Interviewer: The target is benzoylsuccinyl-CoA thiolase: MTEATVPVLDGWFTLDGAAPHLIGTRCAACGTYYFPKLETFCRNPDCESSQFETVELSRRGRLWSFTNACYKPPEPYIAADPFVPYAIAAVELDREKMVVLGQVVDGVGVEDLKAGIEMELVLGTIADANLPEGKLTWKWKPVEGAGQ

The starting design is a 68-residue minibinder: GKFRMEFYFADPNITFEEFKERAKEFIEFMDESESERSQILAAMTDEELKEALEKSEDQKVVMEFDVN

Folding the sequences together gives this model.
């Protein structure tokens, strides 16, 4: 009973551990994709539609941009050893040509990343205050051999 | 204390407006307190962002913010 099973956000991504998908919407009139789901009014300025279809988004994309947050804690600071910043990736999905942000998988930092490499969607665990096993979230993982 | 962020991007010709939009999205995505995100966003004025982008090297922009 030590593995996360509860998603951080219900209905935002599929829970298939082998091949997860983000769940977004596509405007029925202009074809614009959205993540997270947009179901009210299309944000394309040339479109007035309110009709959307739910879609599973593609699982592969290219690393468009990424960031590393290196917070210096206020004094006095007693850090758990070691303090390790995490990376956030902005990945442009291959089919949808839209950018989706996500954490990069554990063990991969900005020094392991290079813009343009192929990324794939996986599930990972994030800490939760109320569930000791944490919760499921989506993360980006470099495709094997990317950035060699 | 200071909060440091390193932004990396694929497009060597990224425009200011594209960089600004991406940077704000990263800040909003961060797993930080609402107060810290608000302070960082307030420090990201157009002047500071444009200067940081103009000084960038190797498609990397570094910014530091005072966080209280």
């Amino acid at each position: 009973m030590t593995e996360a099973t509860v998603p951080v956000l219900d209905g935002w991504f599929t829970l298939d551990g082998a091949a997860p998908h983000l769940i977004g919407t596509r405007c029925a009139a202009c074809g614009t994709y959205y993540f997270p789901k947009l179901e009210t009014f299309c944000r394309n300025p040339d479109c007035e539609s309110s009709q959307f279809e739910t879609v599973e988004l593609s699982r592969r994309g290219r690393l468009w941009s990424f960031t590393n947050a290196c917070y210096k804690p206020p004094e006095p600071y007693i850090a758990a050893d070691p303090f390790v910043p995490y990376a956030i990736a902005a990945v442009e999905l291959d089919r949808e040509k839209m950018v989706v942000l996500g954490q990069v998988v554990d063990g991969v930092g900005v020094e392991d990343l290079k813009a343009g490499i192929e990324m794939e969607l996986v599930l990972g665990t994030i800490a939760d205050a109320n569930l000791p096993e944490g919760k499921l979230t989506w993360k980006w993982k470099p495709v094997e051999g990317a950035g060699q | 204390g200071k909060f440091r962020m390193e932004f990396y991007f694929a497009d060597p010709n990224i425009t200011f407006e594209e960089f600004k939009e991406r940077a704000k999205e990263f800040i909003e995505f961060m797993d930080e307190s609402e107060s810290e995100r608000s302070q960082i966003l307030a420090a990201m004025t157009d002047e500071e962002l444009k200067e940081a982008l103009e000084k960038s090297e190797d498609q990397k922009v570094v910014m530091e913010f005072d966080v209280n």

Where do they meet?

Designer: The binder's first strand pairs with the target backbone between Trp64 and Lys72, while its first helix covers a hydrophobic patch around target Ile88, Ala90 and Leu101. All structures and binding outcomes here are predictions, untested by experiment.

Interviewer: The first round changes binder phenylalanine 3 to asparagine and methionine 30 to glutamate. The ring rests on target Ala69 and Tyr71; the methionine grazes Tyr86 and Ile88. How does binding change?

Designer: Predicted binding erodes. Binder Glu30 hydrogen-bonds to target Tyr71 and Tyr86, but Asn3 hardly reaches the surface, and backbone bonds to target Cys70 and Lys72 disappear. The new bonds may not repay a loosened strand.

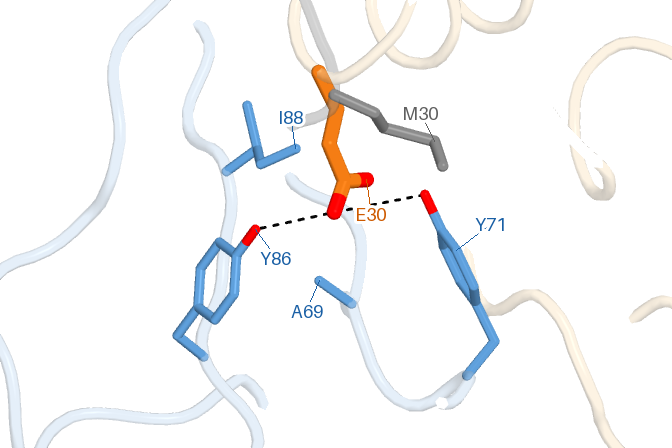
Methionine 30 to glutamate near target Tyr71 and Tyr86, with the old side chain gray, the new orange and target residues blue. Each close-up shows one of several predicted models, with close polar atoms joined by dashes; the description keeps to bonds found in a majority of the models.

Interviewer: With binder phenylalanine 3 to valine alone, replacing that same ring, is binding tightened or loosened?

Designer: Seemingly neither, in the model. Valine loses target Ala69 but keeps Tyr71, so a smaller hydrophobic group may suffice.

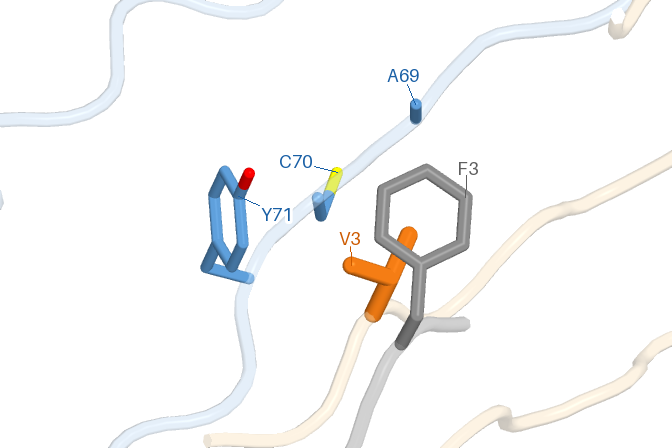
Phenylalanine 3 to valine beside target Ala69, Cys70 and Tyr71.

Interviewer: Next come binder methionine 5 to tyrosine and phenylalanine 29 to asparagine. The former touches target Thr67, the latter Ile88, Leu101 and Gly102. Does binding go down?

Designer: Yes, it is predicted to fall. Tyrosine still meets target Thr67, but asparagine retains only Leu101. Poorer coverage of the hydrophobic patch is a plausible cause, though neither substitution is isolated.

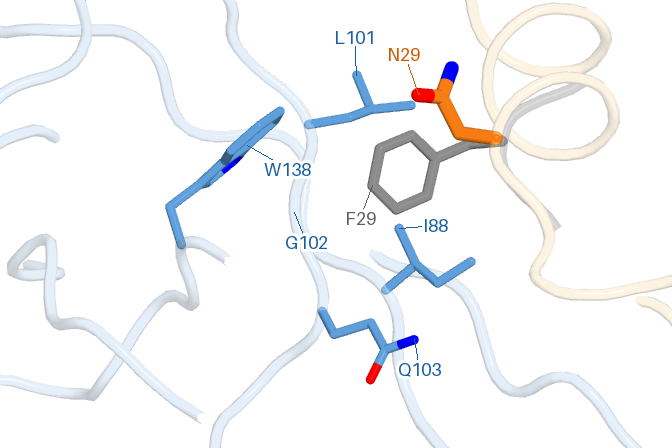
Phenylalanine 29 to asparagine beside target Ile88, Leu101 and Gly102.

Interviewer: Binder Arg4 pairs through its backbone with target Cys70. Does arginine 4 to leucine improve binding?

Designer: No, the prediction is roughly neutral. Leucine only brushes target Asn68 and Cys70, and the backbone bond goes, apparently a tolerable loss.

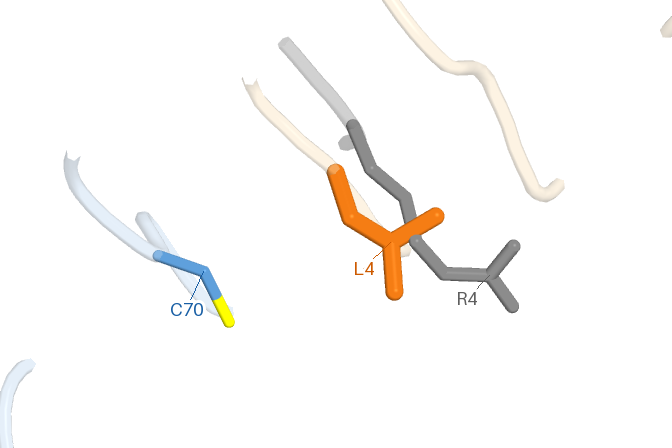
Arginine 4 to leucine beside target Cys70.

Interviewer: Take binder phenylalanine 9 to tyrosine with arginine 22 to leucine. The ring skims target Trp64, Ser65 and Ala115; the arginine hydrogen-bonds to Ser65 and touches Ala90 and Val99. Better or worse than the parent, our best so far?

Designer: Better, as modelled, and both carry forward. Tyrosine stays peripheral, leucine lies against target Trp64 and Ser65, and binder Tyr8 gains a backbone hydrogen bond to that serine. Removing a charge from largely nonpolar surroundings may help, but either substitution could be responsible.

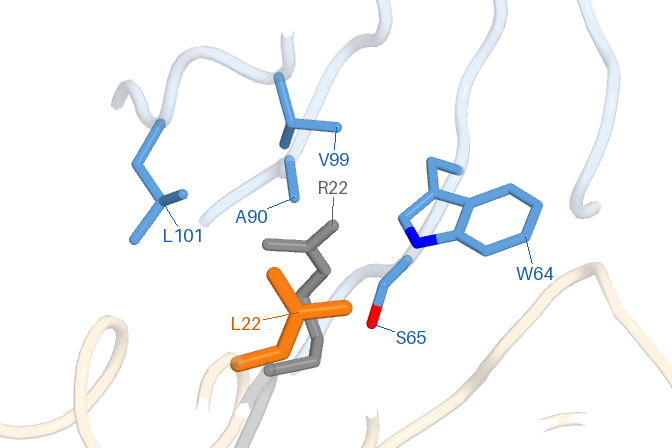
Arginine 22 to leucine among target Trp64, Ser65, Ala90 and Val99.

Interviewer: What do binder phenylalanine 29 to methionine and glutamate 32 to lysine do? The ring covers target Ile88, Leu101 and Gly102; the glutamate grazes Tyr71.

Designer: They sharply erode predicted binding. Methionine keeps the ring's partners, lysine finds no lasting contact, and binder Glu36 and Val67 leave target Tyr71. That indirect loss may matter, whichever substitution causes it.

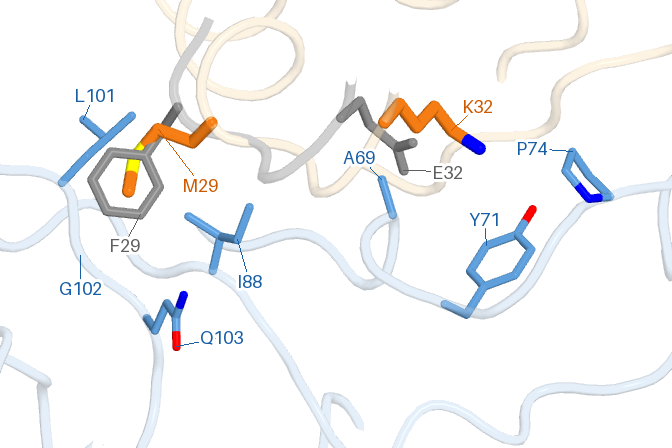
Phenylalanine 29 to methionine and glutamate 32 to lysine, with target Tyr71, Ile88 and Leu101.

Interviewer: Binder Tyr8 bonds through its backbone to target Ser65 and Phe66, and leans on Phe66 and Val110. Does tyrosine 8 to leucine tighten or loosen binding?

Designer: It loosens it greatly, by the look of the prediction. No reliable bound arrangement emerges, so new contacts are unknown. The ring probably anchors this end of the strand.

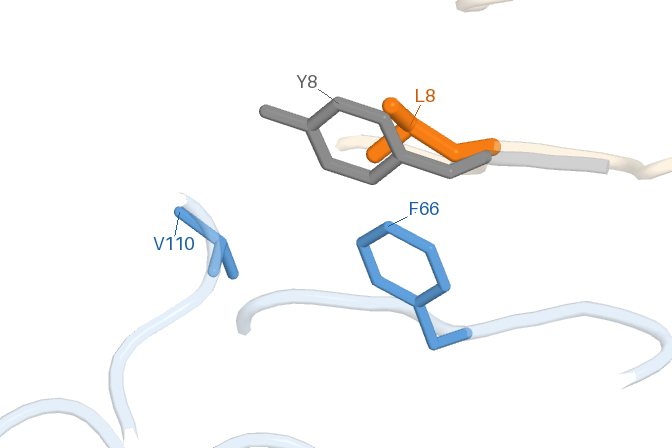
Tyrosine 8 to leucine beside target Phe66 and Val110.

Interviewer: Binder Phe26 spans target Ser65, Phe66, Thr67, Ile88, Ala90 and Leu101. After phenylalanine 26 to asparagine, does binding drop?

Designer: Yes, computed binding drops. Asparagine hydrogen-bonds to target Thr67 but abandons the other partners. A small polar group seems a poor replacement for that broad coverage.

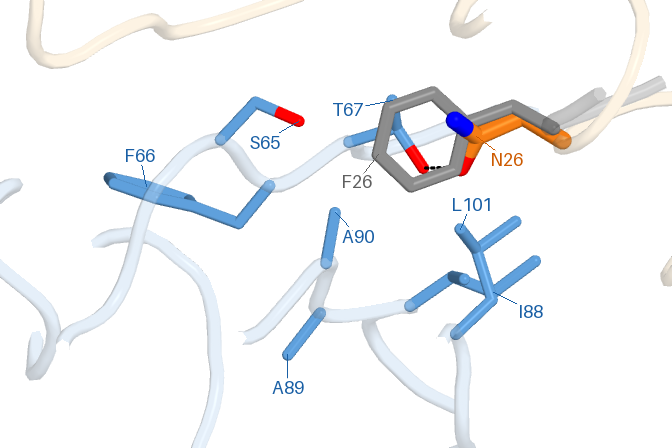
Phenylalanine 26 to asparagine among target Thr67, Ile88 and Leu101.

Interviewer: Does binder phenylalanine 26 to leucine, in that same pocket, improve binding?

Designer: No, it makes predicted binding far worse. Leucine reaches target Thr67, Ile88 and Leu101 but misses Ser65, Phe66 and Ala90. The pocket likely needs the ring's size and shape, although the contacts don't explain why leucine fares worse than asparagine.

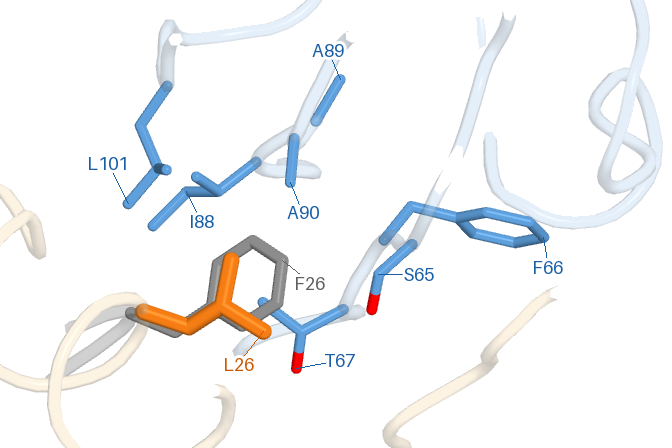
Phenylalanine 26 to leucine among target Ser65, Thr67, Ile88 and Ala90.

Interviewer: On the binder's second strand, Glu64 forms a salt bridge with target Lys72. Would glutamate 64 to tryptophan bind better or worse than the parent?

Designer: Much worse, in the model. Tryptophan finds no stable partner, and binder Glu36 and Val67 lose target Tyr71. The charge pair may hold this flank in place.

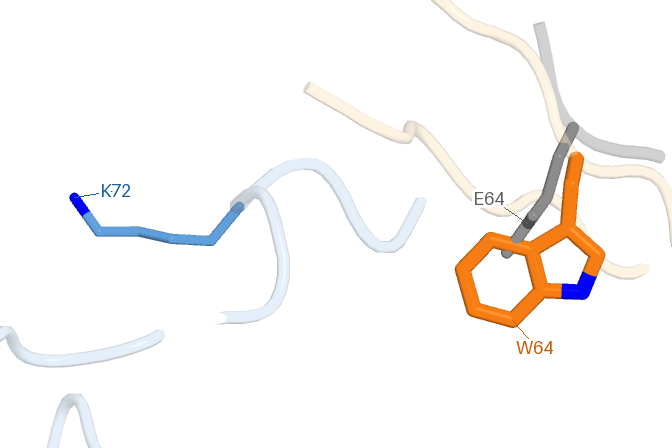
Glutamate 64 to tryptophan near target Lys72.

Interviewer: Binder Phe7 only brushes target Ser65, Phe66 and Thr67. How does phenylalanine 7 to valine affect binding?

Designer: It boosts predicted binding and joins the parent. Valine touches those residues just as lightly, while binder Phe29 gains target Trp138. Valine's preference for strands may help; its own contacts don't explain the gain.

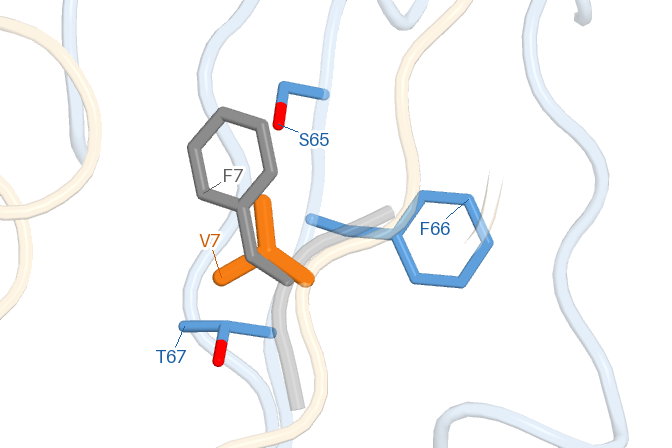
Phenylalanine 7 to valine beside target Ser65, Phe66 and Thr67.

Interviewer: Now binder glutamate 25 to valine and glutamate 32 to isoleucine. The first grazes target Leu101; the second has no consistent partner. Tighter or looser?

Designer: Apparently neither, as computed. Valine settles on target Leu101 and isoleucine on Phe83, while binder Phe29 loses target Trp138. These changes may cancel.

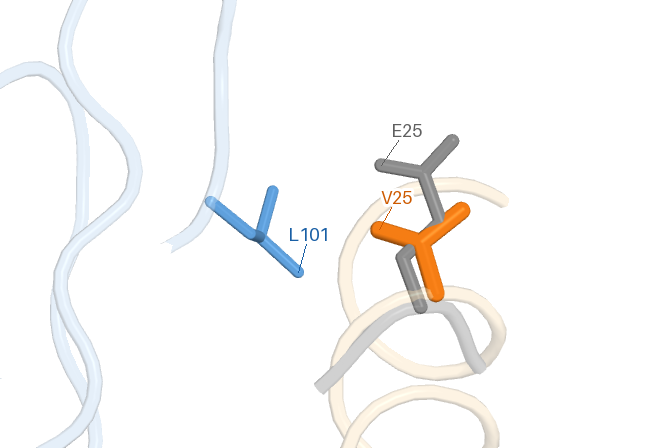
Glutamate 25 to valine beside target Leu101.

Interviewer: Binder Leu22 rests on target Trp64 and Ser65. Does binding fall after leucine 22 to phenylalanine?

Designer: No, it is expected to stay level. The ring keeps target Trp64 and trades Ser65 for Ala90 and Val99, suggesting room for either hydrophobic side chain.

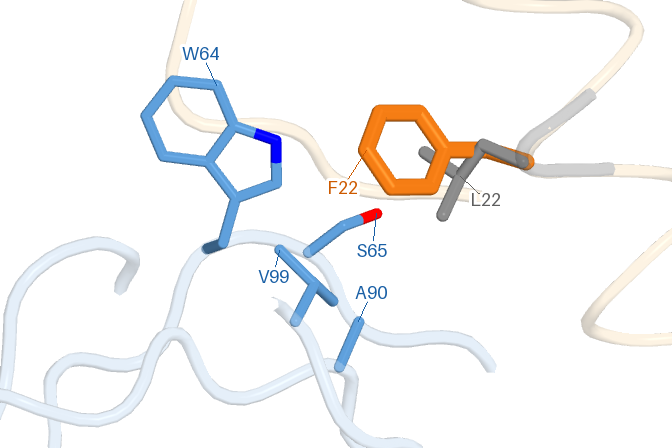
Leucine 22 to phenylalanine among target Trp64, Ala90 and Val99.

Interviewer: Binder phenylalanine 26 to asparagine returns, now alongside Val7, with the ring filling the same pocket beforehand. Does it improve binding?

Designer: No, predicted binding worsens again. Asparagine holds only target Thr67, and binder Glu6 loses its backbone bond to that threonine. The underfilled pocket remains the likely cause.

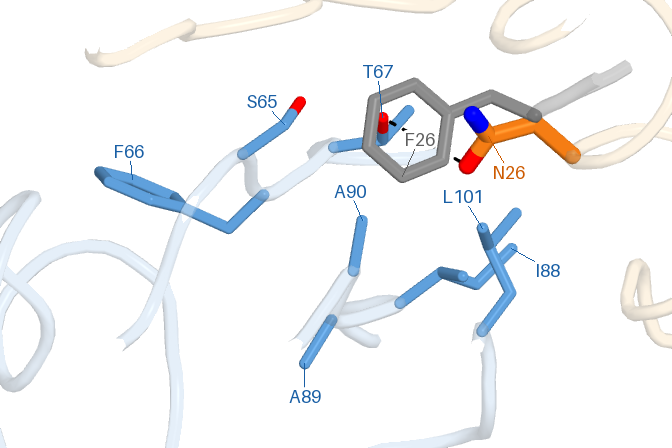
Phenylalanine 26 to asparagine beside target Thr67, Ala90 and Leu101.

Interviewer: Consider binder phenylalanine 3 to valine with tyrosine 8 to isoleucine. One ring meets target Ala69 and Tyr71, the other Phe66 and Val110. Better or worse than the parent?

Designer: Far worse, by prediction. Valine merely skims target Cys70 and Tyr71; isoleucine keeps the backbone bonds and Phe66 but misses Val110. Since the valine alone is neutral on an earlier parent, suspicion falls on losing the tyrosine.

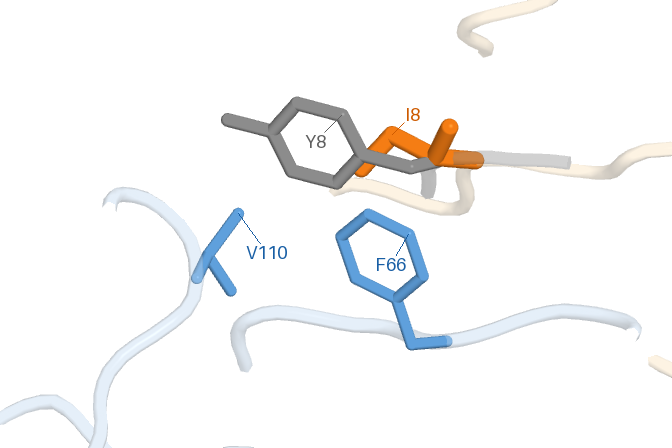
Tyrosine 8 to isoleucine beside target Phe66 and Val110.

Interviewer: What follows from binder methionine 5 to lysine and aspartate 31 to leucine? The methionine touches target Thr67; the aspartate, in a loop, brushes Tyr86 and Ile126.

Designer: Modelled binding erodes badly. Lysine keeps target Thr67 and hydrogen-bonds to the Asn68 backbone, leucine grazes Tyr71, and binder Phe29 loses target Trp138. Partly burying a charge could be costly, but the substitutions can't be separated.

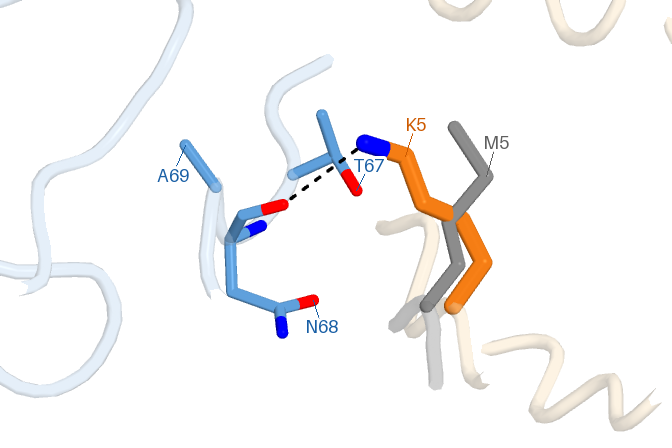
Methionine 5 to lysine beside target Thr67, Asn68 and Ala69.

Interviewer: Next are binder alanine 10 to glutamate and leucine 22 to phenylalanine. Both old residues touch target Trp64, the alanine also pairing with its backbone. Tightened or loosened?

Designer: Greatly loosened, the prediction suggests. Glutamate keeps those contacts and adds target Ala115, while phenylalanine meets Trp64, Ala90, Val99 and Leu101. The phenylalanine alone is neutral, which implicates glutamate, perhaps because its charge is shielded from water.

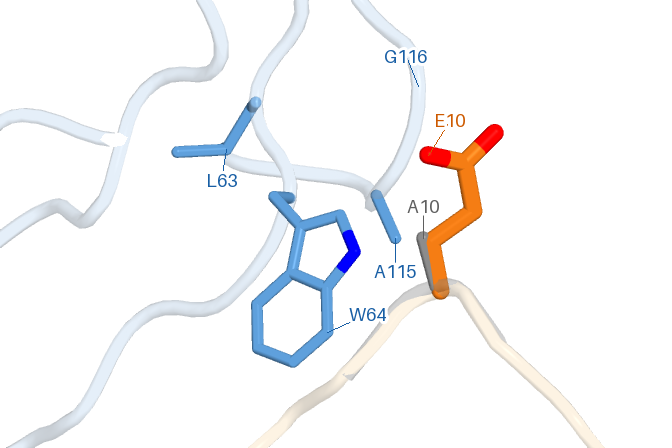
Alanine 10 to glutamate near target Trp64 and Ala115.

Interviewer: Then come binder tyrosine 9 to leucine and threonine 15 to serine. The tyrosine skims target Trp64, Ser65 and Ala115; the threonine sits in a loop without lasting target contact. Does binding decline?

Designer: No, it is predicted to rise, and both join the parent. Their contacts are unchanged, though binder Met5 gains target Ala69. The benefit may be indirect, and its source is unclear.

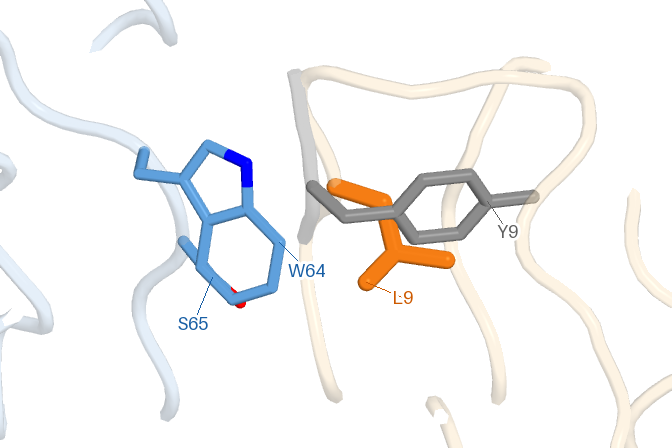
Tyrosine 9 to leucine beside target Trp64 and Ser65.

Interviewer: Do binder glutamate 32 to leucine and glutamate 36 to leucine improve binding? The first grazes target Tyr71; the second, on the binder's second helix, lies against it.

Designer: No, they are roughly neutral in the model. Binder Leu36 keeps target Tyr71, and Leu32 has no firm partner. Backbone bonds to target Cys70 and Lys72 go, possibly offset by binder Met30 reaching target Ile88.

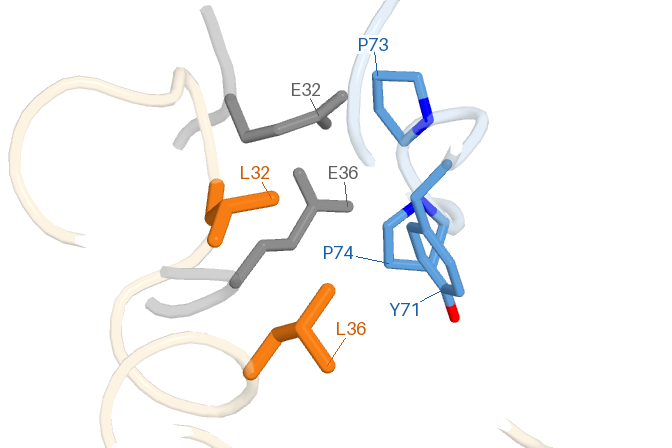
Glutamate 32 to leucine and glutamate 36 to leucine near target Tyr71, Pro73 and Pro74.

Interviewer: Which design comes out best?

Designer: The one carrying Val7, Leu9, Ser15 and Leu22. It is predicted to bind far better than the start, with a confidently modelled interface: GKFRMEVYLADPNISFEEFKELAKEFIEFMDESESERSQILAAMTDEELKEALEKSEDQKVVMEFDVN

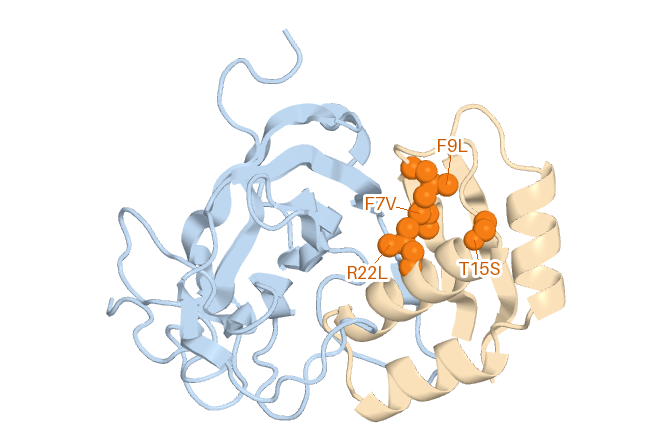
The final complex, with the target pale blue, the binder pale orange and side chains that differ from the start as orange spheres.

Interviewer: What does this target want from a binder?

Designer: The predictions favor a strand paired along target Trp64 to Lys72, backed by aromatic rings: binder Tyr8 against target Phe66 and Val110, and binder Phe26 in the pocket between target Thr67, Ala90 and Leu101. Aliphatic replacements fare badly at both. Binder Phe29 also seems worth keeping, though it changes only in paired substitutions, and binder Glu64 supplies the negative charge opposite target Lys72.

Elsewhere on the binder, they favor leucine or phenylalanine at 22, a hydrophobic residue at 3, and valine at 7, where even a lightly touching position matters. They argue against shrinking the anchoring rings, breaking the salt bridge and, less certainly, placing charges at binder positions 5 and 10.